Scientist: A tryptophan sitting exposed in a loop is what stands out on this target, a DUF4145 domain-containing protein from Pseudomonas, possibly just one domain of it. The binder is a 90-residue minibinder. Here are both sequences.

Target: MKIDHWHSDYGDVDPELYPPRISRKAPDWLWNLPSDWWSLMREIYGALHANSRRLAVMGSRTVIDLYLTEAVGNGGSFKERLDRLVSSGQLAPDDRSTLNAALEAGNAAAHRGHTPNASDLSAVMDIVEHLLHKFVLKRRADSLQKNIPARNHK

Starting binder: MSKRLIVELDGKVVKEVTVEPGDVLRESMEKALREVFEKYGPDKPLELEVIRDDPDSVIYLMRFGENRYELTLEEGDEYFLIRVRKLKKQ

A model of the two together, with the target as the first chain:
């Protein structure tokens, strides 16, 4: 029998004898994202699991920038990119204010060391997941349309 | 940056493809798996379902043809690794 002199059954360290709280489960649709977005989102959920709230919201700002870059390119100011997103029909006007709120929270974390409370972080994650889910659904719908007309034989 | 998507079947690498940052991960995985199991033909449905999402890996149940497989997806700095194991009949 092997006996450790001091053994922590905390391989991942649990100093309060409580497991870390998992604040948010990754959505099942996540892997329908571009691969680099998927990787970043998994880092964000890892930060939430580790209760690293500043890192989670800073990562959220980064993934929103990837979304904007994909949707309208990276030229121009933040306002100009939002305007192009609305003008191209890729963002509803109501969703524009939602996206702006997420970017402001990310900016506060990055520039002022702001640590969001759990409620604010949950709101940021809701906004991020909403935008990415719409992106996934739009791409899946576009793909489905391309496949359907070719299969009507007879 | 692009990454290698590596498929192992029974401990042996059987497929490697390149995944660009903009490629949809699910589509890249499904394309590689269809190529590994090309004997099932292009019209057989391939169904993937997340079973467990762990910090270091994601585990899927794949139904392809009359068979079921366990897939384990791991991500490294320059690769995605998919280990495929055929599941026995109940």

Scientist: That tryptophan is Trp31. What surrounds it, and how does the starting design hold on?

Colleague: On the target, Asn32, Leu33 and Pro34 follow it in the loop, then a helix brings Ser35, Asp36, Trp38, Ser39 and Arg42. The binder's Arg26, Met29, Leu48 and Tyr60 all pack on Trp31, while its Leu25, Leu73, Glu75 and Phe80 pack on Trp38. Its Asp53 forms a salt bridge with Arg42. Bear in mind that the structures are predicted, and each effect comes from comparing how a structure prediction model scores the interfaces. Nothing here is measured.

Scientist: This starting design is the first template, then. Round one combines Arg26 to Met, Asp56 to Met and Leu73 to Ile. What happens?

Colleague: The trio is expected to reduce affinity, so the template stays. In helix 1, Arg26 packs on the target's Trp31 and Asn32 and hydrogen-bonds Asn32; Met26 keeps only the Trp31 packing. Ile73 moves from Trp38 to Trp31, Met56 makes only a marginal contact, and the whole pose shifts. Methionine's side chain can't replace arginine's hydrogen bond, which probably hurts, but three mutations share the blame.

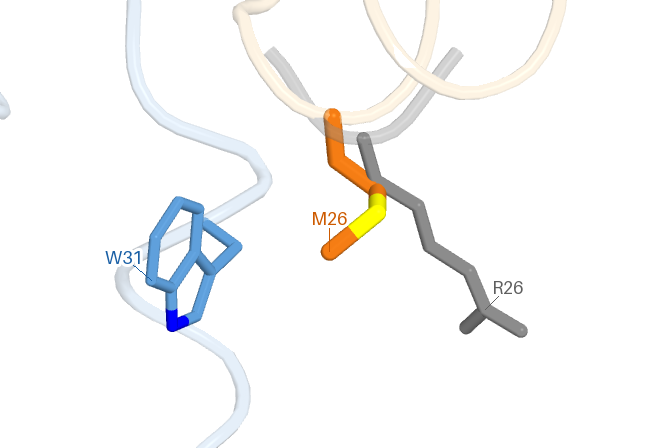
Arg26 to Met, with the old side chain in gray, the new one in orange and the target's Trp31 in blue. Only one of the repeated predictions is pictured each time, with dashes for its possible hydrogen bonds; the description keeps to bonds found in a majority of the models.

Scientist: Round two has Val24 to Ser, Arg26 to Tyr and Glu75 to Ile.

Colleague: A large loss: together they are expected to reduce affinity sharply. In the template, Val24 packs on the target's Asn32, Arg26 grips Trp31 and Asn32, and Glu75 packs on Trp38 and Ser39 and hydrogen-bonds Ser39. The model finds no reliable placement for the variant, so its new contacts can't be read. Isoleucine's inability to hydrogen-bond Ser39 through its side chain may contribute.

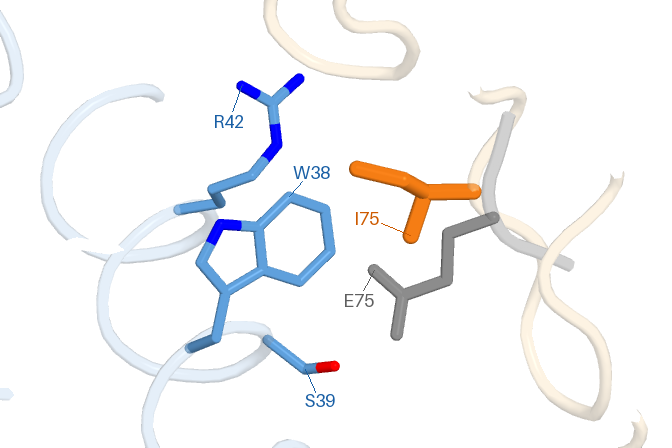
Glu75 to Ile, with the variant laid onto the earlier design's pose near the target's Trp38, Ser39 and Arg42.

Scientist: Round three: Val24 to Asp, Arg26 to Leu and Tyr60 to His.

Colleague: Affinity is again expected to fall a long way, and again the model can't place the binder with confidence. What's at stake is Val24 against the target's Asn32, Arg26 on Trp31 and Asn32, and Tyr60, on strand 4, against Trp31. Putting a charge where a greasy valine sat is a likely problem, though the round doesn't isolate it.

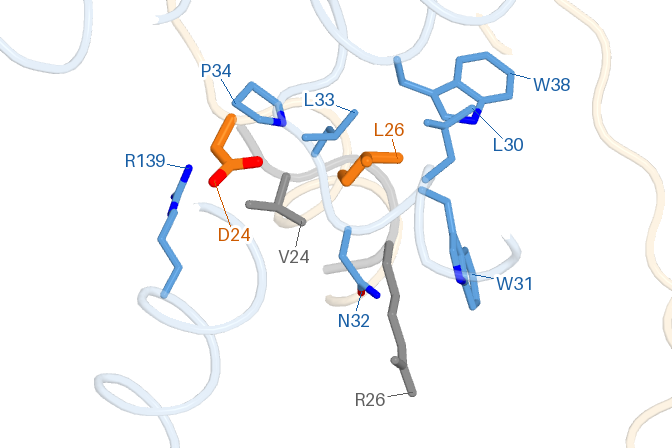
Arg26 to Leu and Val24 to Asp, with the variant laid onto the earlier pose beside the target's Trp31, Asn32 and Leu33.

Scientist: Round four is a single mutation, Lys3 to Leu.

Colleague: It is expected to reduce affinity greatly, which the contacts don't explain. Lys3, on strand 1, only grazes the target's Ser39. With leucine there, the predicted placement becomes unreliable.

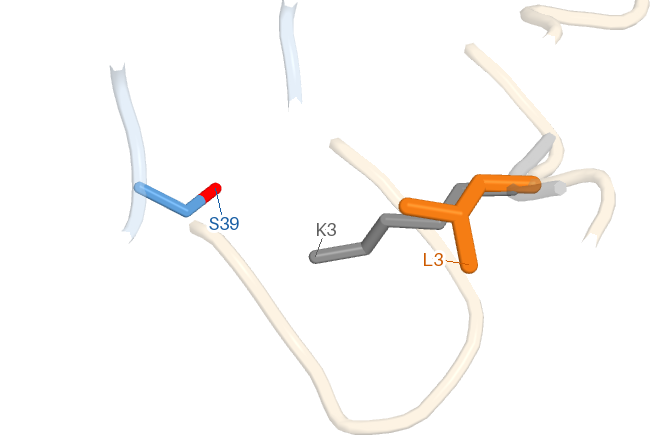
Lys3 to Leu, near the target's Ser39.

Scientist: And round five, with Val19 to Asp, Arg26 to Val and Phe80 to Ser?

Colleague: Much weaker binding is expected, with no trustworthy pose. Val19 sits at the edge, near the target's Ser35. Arg26 does its usual work on Trp31 and Asn32, and Phe80, on strand 6, packs on Ser35 and Trp38. Serine is too small to replace phenylalanine's greasy surface, a plausible part of the loss, but the three effects can't be separated.

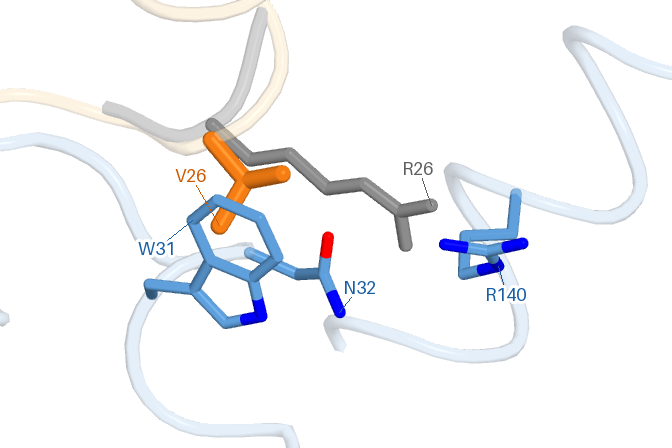
Arg26 to Val, with the variant laid onto the earlier pose near the target's Trp31, Asn32 and Arg140.

Scientist: Round six brings Asp23 to Met, Leu25 to Pro and Leu73 to Ile.

Colleague: The combination is expected to reduce affinity severely. In the template, Asp23 and Leu25 pair backbone to backbone with the target's Ser35 and Leu33, and Leu25 also packs on Ser35 and Trp38. The variant has no dependable pose. Proline lacks the backbone N-H that other residues can offer, so Pro25 is a reasonable suspect, not a proven one.

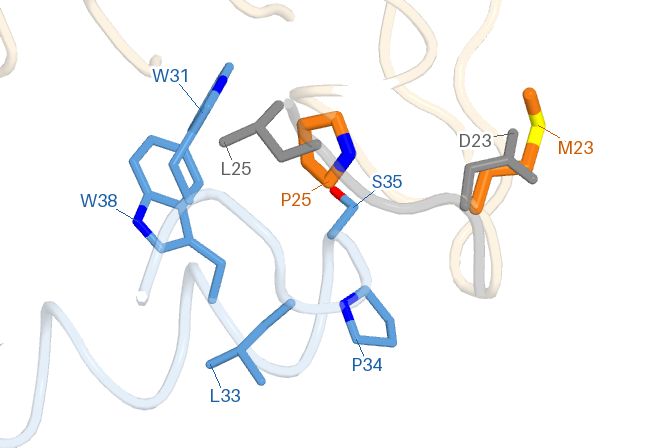
Leu25 to Pro and Asp23 to Met, around the target's Leu33, Ser35 and Trp38.

Scientist: In round seven, Pro21 goes to Glu, Val24 to Asp and Ser57 to Ile.

Colleague: Another steep drop in affinity is expected, and the docking is uncertain. Pro21 makes backbone hydrogen bonds to the target's Ser35 and Asp36 and packs on Asp36, while Ser57 merely brushes Arg42. Glu21 would put a negative charge beside Asp36, which probably repels it. Val24 to Asp is present too, so neither can be singled out.

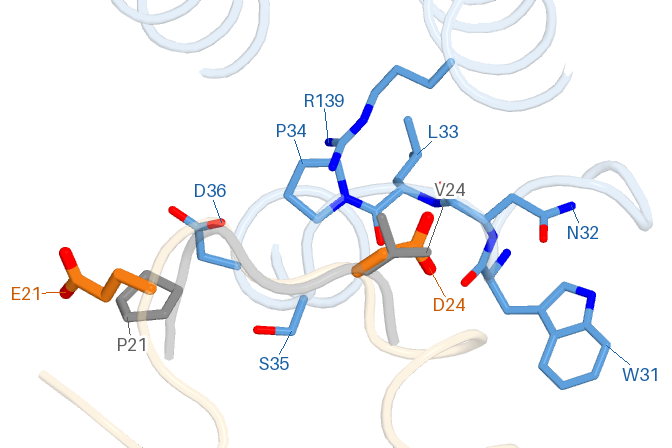
Val24 to Asp and Pro21 to Glu, with the variant laid onto the earlier pose near the target's Asn32, Ser35 and Asp36.

Scientist: Round eight isolates position 24: Val24 to Asn.

Colleague: On its own, this mutation is expected to reduce affinity by a wide margin. Oddly, Asn24 still packs on the target's Asn32 and even adds a side-chain hydrogen bond to its backbone. The likely reason is that a polar side chain suits this spot poorly, and one extra bond doesn't make up for that.

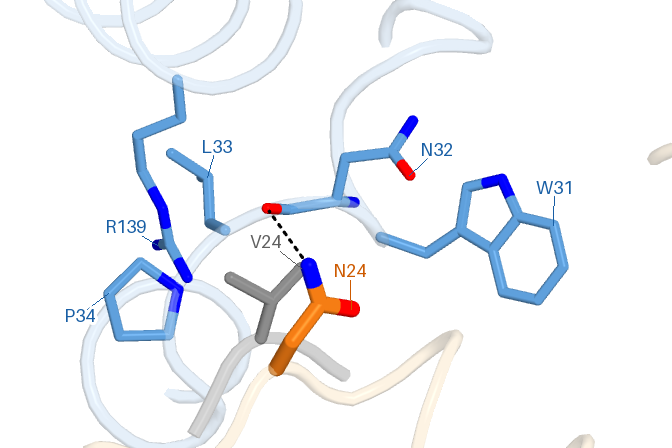
Val24 to Asn, with the target's Asn32, Leu33, Pro34 and Arg139 nearby.

Scientist: Round nine: Lys3 to Gln, Val50 to Ile and Glu75 to Gln.

Colleague: Affinity is expected to go down, though less drastically. Gln75 keeps Glu75's packing on the target's Trp38 and Ser39 and its hydrogen bond to Ser39, Gln3 still grazes Ser39, and Ile50 now packs on Asp28. But the pose shifts, and Pro21 loses its backbone hydrogen bonds to Ser35. That loss may explain the result; which mutation causes it is unclear.

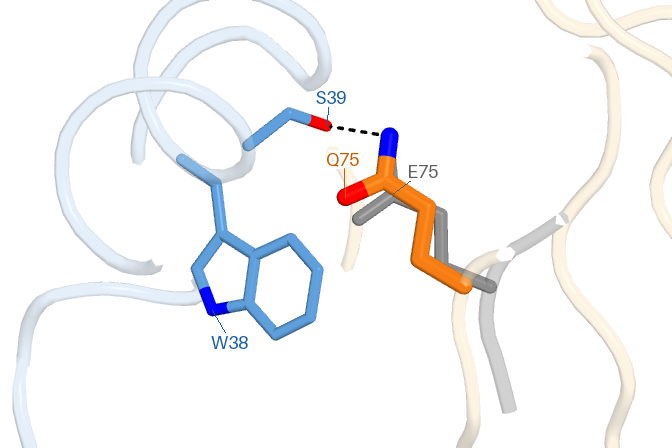
Glu75 to Gln, facing the target's Trp38 and Ser39.

Scientist: Round ten pairs Glu20 to Tyr with Leu73 to Glu.

Colleague: The pair is expected to reduce affinity heavily, and no pose can be trusted. Glu20 hydrogen-bonds the target's Ser35 through its backbone, and Leu73, on strand 5, packs on Trp38. A charged glutamate is a poor substitute for leucine against that ring, probably a factor, though Tyr20 changes alongside it.

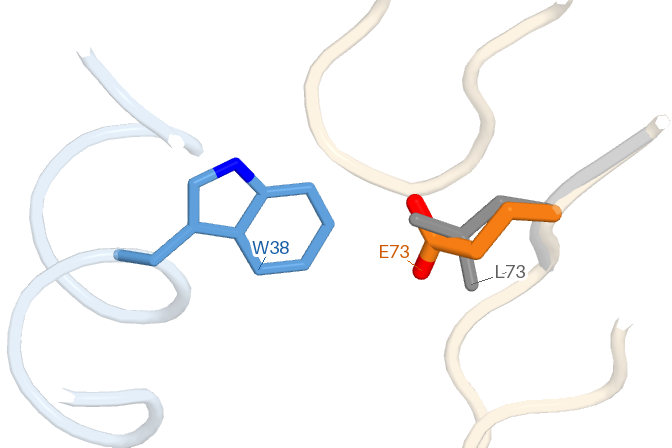
Leu73 to Glu, with the variant laid onto the earlier pose beside the target's Trp38.

Scientist: Round eleven has Leu25 to Val and Tyr60 to Met.

Colleague: Affinity is expected to stay about the same, so the template doesn't change. Val25 keeps the backbone bond to the target's Leu33 and the packing on Ser35 and Trp38, and adds Trp31. Met60 loses Tyr60's hold on Trp31. Elsewhere, contacts are both gained and lost as the pose shifts, so the changes may roughly cancel.

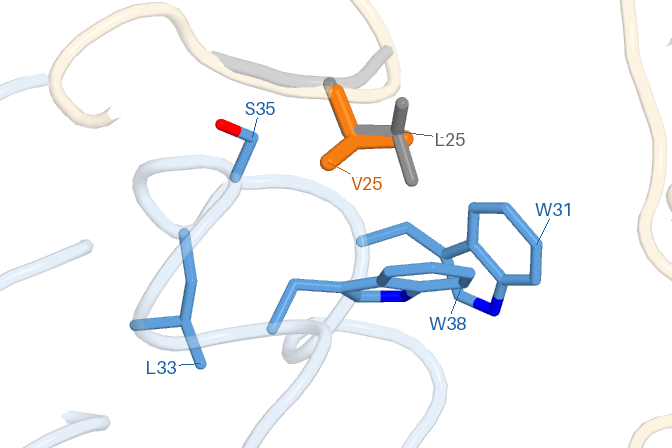
Leu25 to Val, with the old binder laid onto the new pose near the target's Trp31, Leu33 and Trp38.

Scientist: Round twelve is Val24 to Asp, Arg26 to Leu and Tyr60 to Phe.

Colleague: Expect a large reduction in affinity, and no reliable pose. This is round three with phenylalanine instead of histidine at 60. Keeping an aromatic ring to face the target's Trp31 doesn't rescue the design, so the trouble probably lies in what the two rounds share, Asp24 and Leu26.

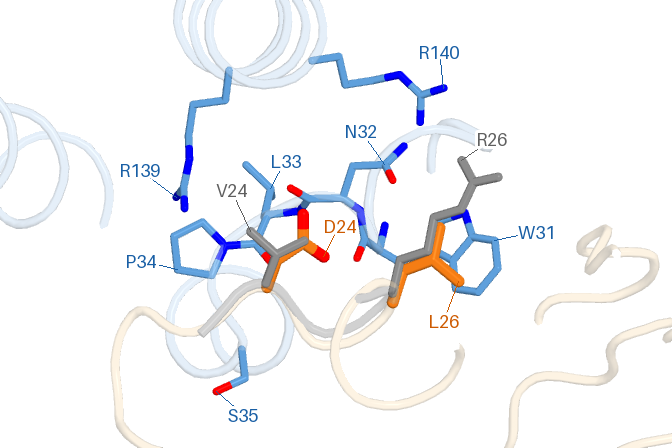
Arg26 to Leu and Val24 to Asp, with the variant laid onto the earlier pose near the target's Asn32, Pro34 and Arg139.

Scientist: Round thirteen: Pro21 to Lys with Val24 to Ile.

Colleague: This pair is expected to enhance affinity, and both mutations enter the template. Lys21 loses Pro21's contacts with the target's Ser35 and Asp36, and Glu20 drops its bond to Ser35. Ile24, however, packs on Leu33, Pro34 and Arg139 as well as Asn32. The larger greasy side chain probably pays for the losses, though the pair isn't separated.

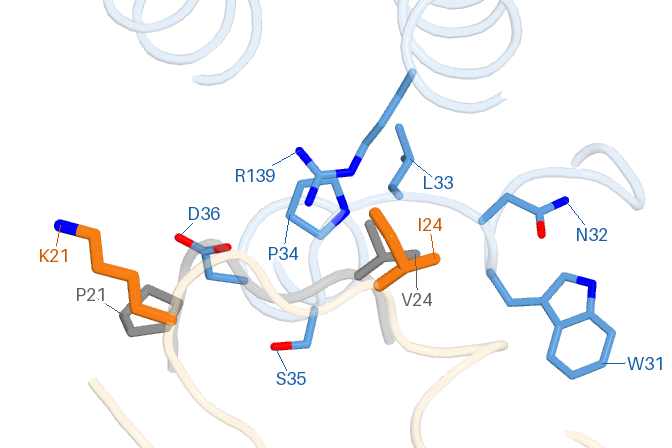
Val24 to Ile and Pro21 to Lys, around the target's Asn32, Leu33, Pro34 and Asp36.

Scientist: On that new template, round fourteen makes Leu48 to Ile.

Colleague: It is expected to enhance affinity further, so Ile48 is carried forward. On strand 3, both side chains pack on the target's Trp31, so the direct contact doesn't explain the gain. Lys21 now packs on Asp36 and Val50 on Asp28, which may help.

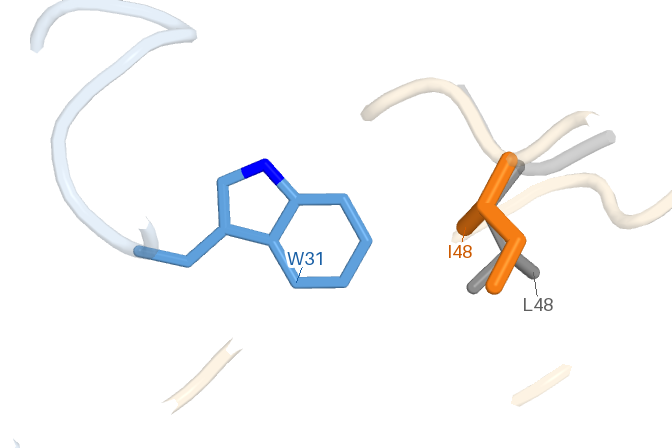
Leu48 to Ile, against the target's Trp31.

Scientist: Round fifteen takes Lys21 back to Pro, with Phe37 to Met and Pro55 to Leu.

Colleague: Together they are expected to enhance affinity again, and all three join the template. Pro21 recovers its backbone bonds to the target's Ser35 and Asp36. Leu55 keeps the backbone bond to Arg42 and adds packing on His49, a likely benefit of its greasy side chain. Residue 37 touches nothing on the target either way. Credit stays shared.

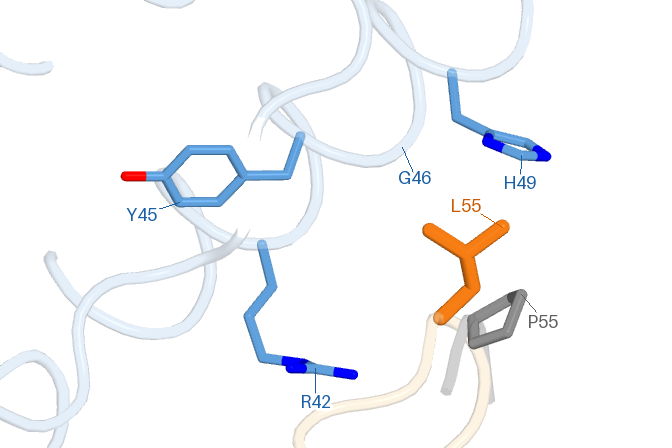
Pro55 to Leu, near the target's Arg42, Tyr45, Gly46 and His49.

Scientist: Round sixteen tests Arg26 to Leu alone.

Colleague: By itself it is expected to reduce affinity dramatically. Leu26 keeps the backbone pairing and packing with the target's Trp31 but loses Asn32 altogether. The pose shifts, and Ile48 and Val50 come off Trp31. Leucine's side chain can't hydrogen-bond, which probably matters here.

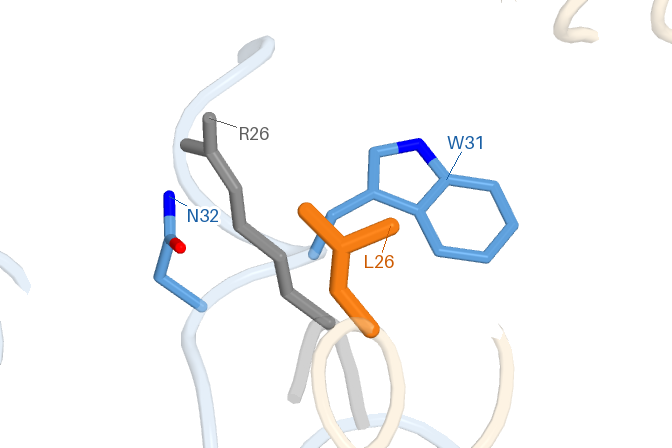
Arg26 to Leu, beside the target's Trp31 and Asn32.

Scientist: And round seventeen, Met29 to Tyr?

Colleague: That mutation is expected to reduce affinity, so Met29 stays. Both residues pack on the target's Trp31 from helix 1, and Asp53 even gains contact with Ala26. Tyrosine's rigid bulk may fit less well, but the contacts don't show why.

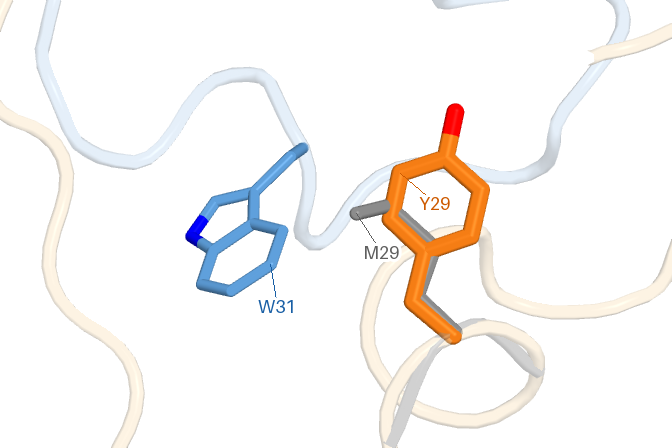
Met29 to Tyr, with the old binder laid onto the new pose near the target's Trp31.

Scientist: Where does that leave the best design?

Colleague: It is the template from round fifteen, which differs from the start by Val24 to Ile, Phe37 to Met, Leu48 to Ile and Pro55 to Leu. Its predicted affinity is far better than the starting design's.

Final binder: MSKRLIVELDGKVVKEVTVEPGDILRESMEKALREVMEKYGPDKPLEIEVIRDDLDSVIYLMRFGENRYELTLEEGDEYFLIRVRKLKKQ

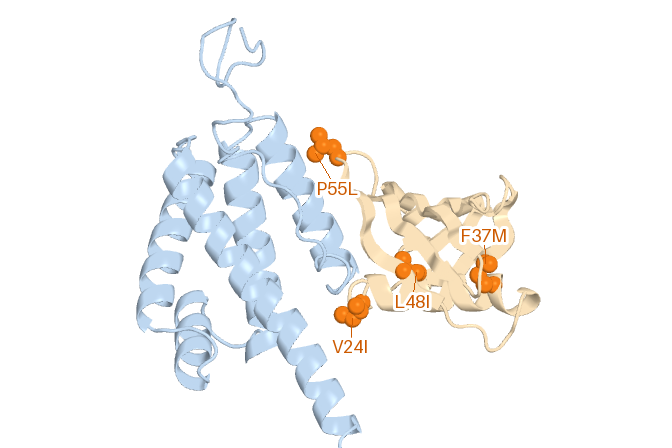
The whole final complex, with the target in pale blue, the binder in pale orange and the side chains that differ from the start as orange spheres.

Scientist: So what does this target want from a binder?

Colleague: The predictions favor a greasy side chain at 24, ideally isoleucine, reaching the target's Asn32, Leu33, Pro34 and Arg139. Asparagine fails there alone, and aspartate and serine appear only in losing combinations. They favor arginine at 26, which pairs with Trp31 and hydrogen-bonds Asn32; leucine fails there even alone.

Around the two tryptophans, they favor isoleucine at 48 and methionine rather than tyrosine at 29. Leucine at 73 and phenylalanine at 80 look worth keeping, though their replacements were only tried in company. Position 25 seems to accept leucine or valine; proline is a risk.

At the edges, proline at 21 keeps backbone bonds to Ser35 and Asp36, and leucine at 55 probably helps by covering His49. Glu75 hydrogen-bonds Ser39, and Asp53 pairs with Arg42, so both are sensible to keep. Lys3 is a caution: replacing it with leucine is predicted to be costly, although it hardly meets the target. Above all, avoid placing polar or charged groups where the binder packs against the loop after Trp31, and don't trade Arg26 for a purely greasy side chain.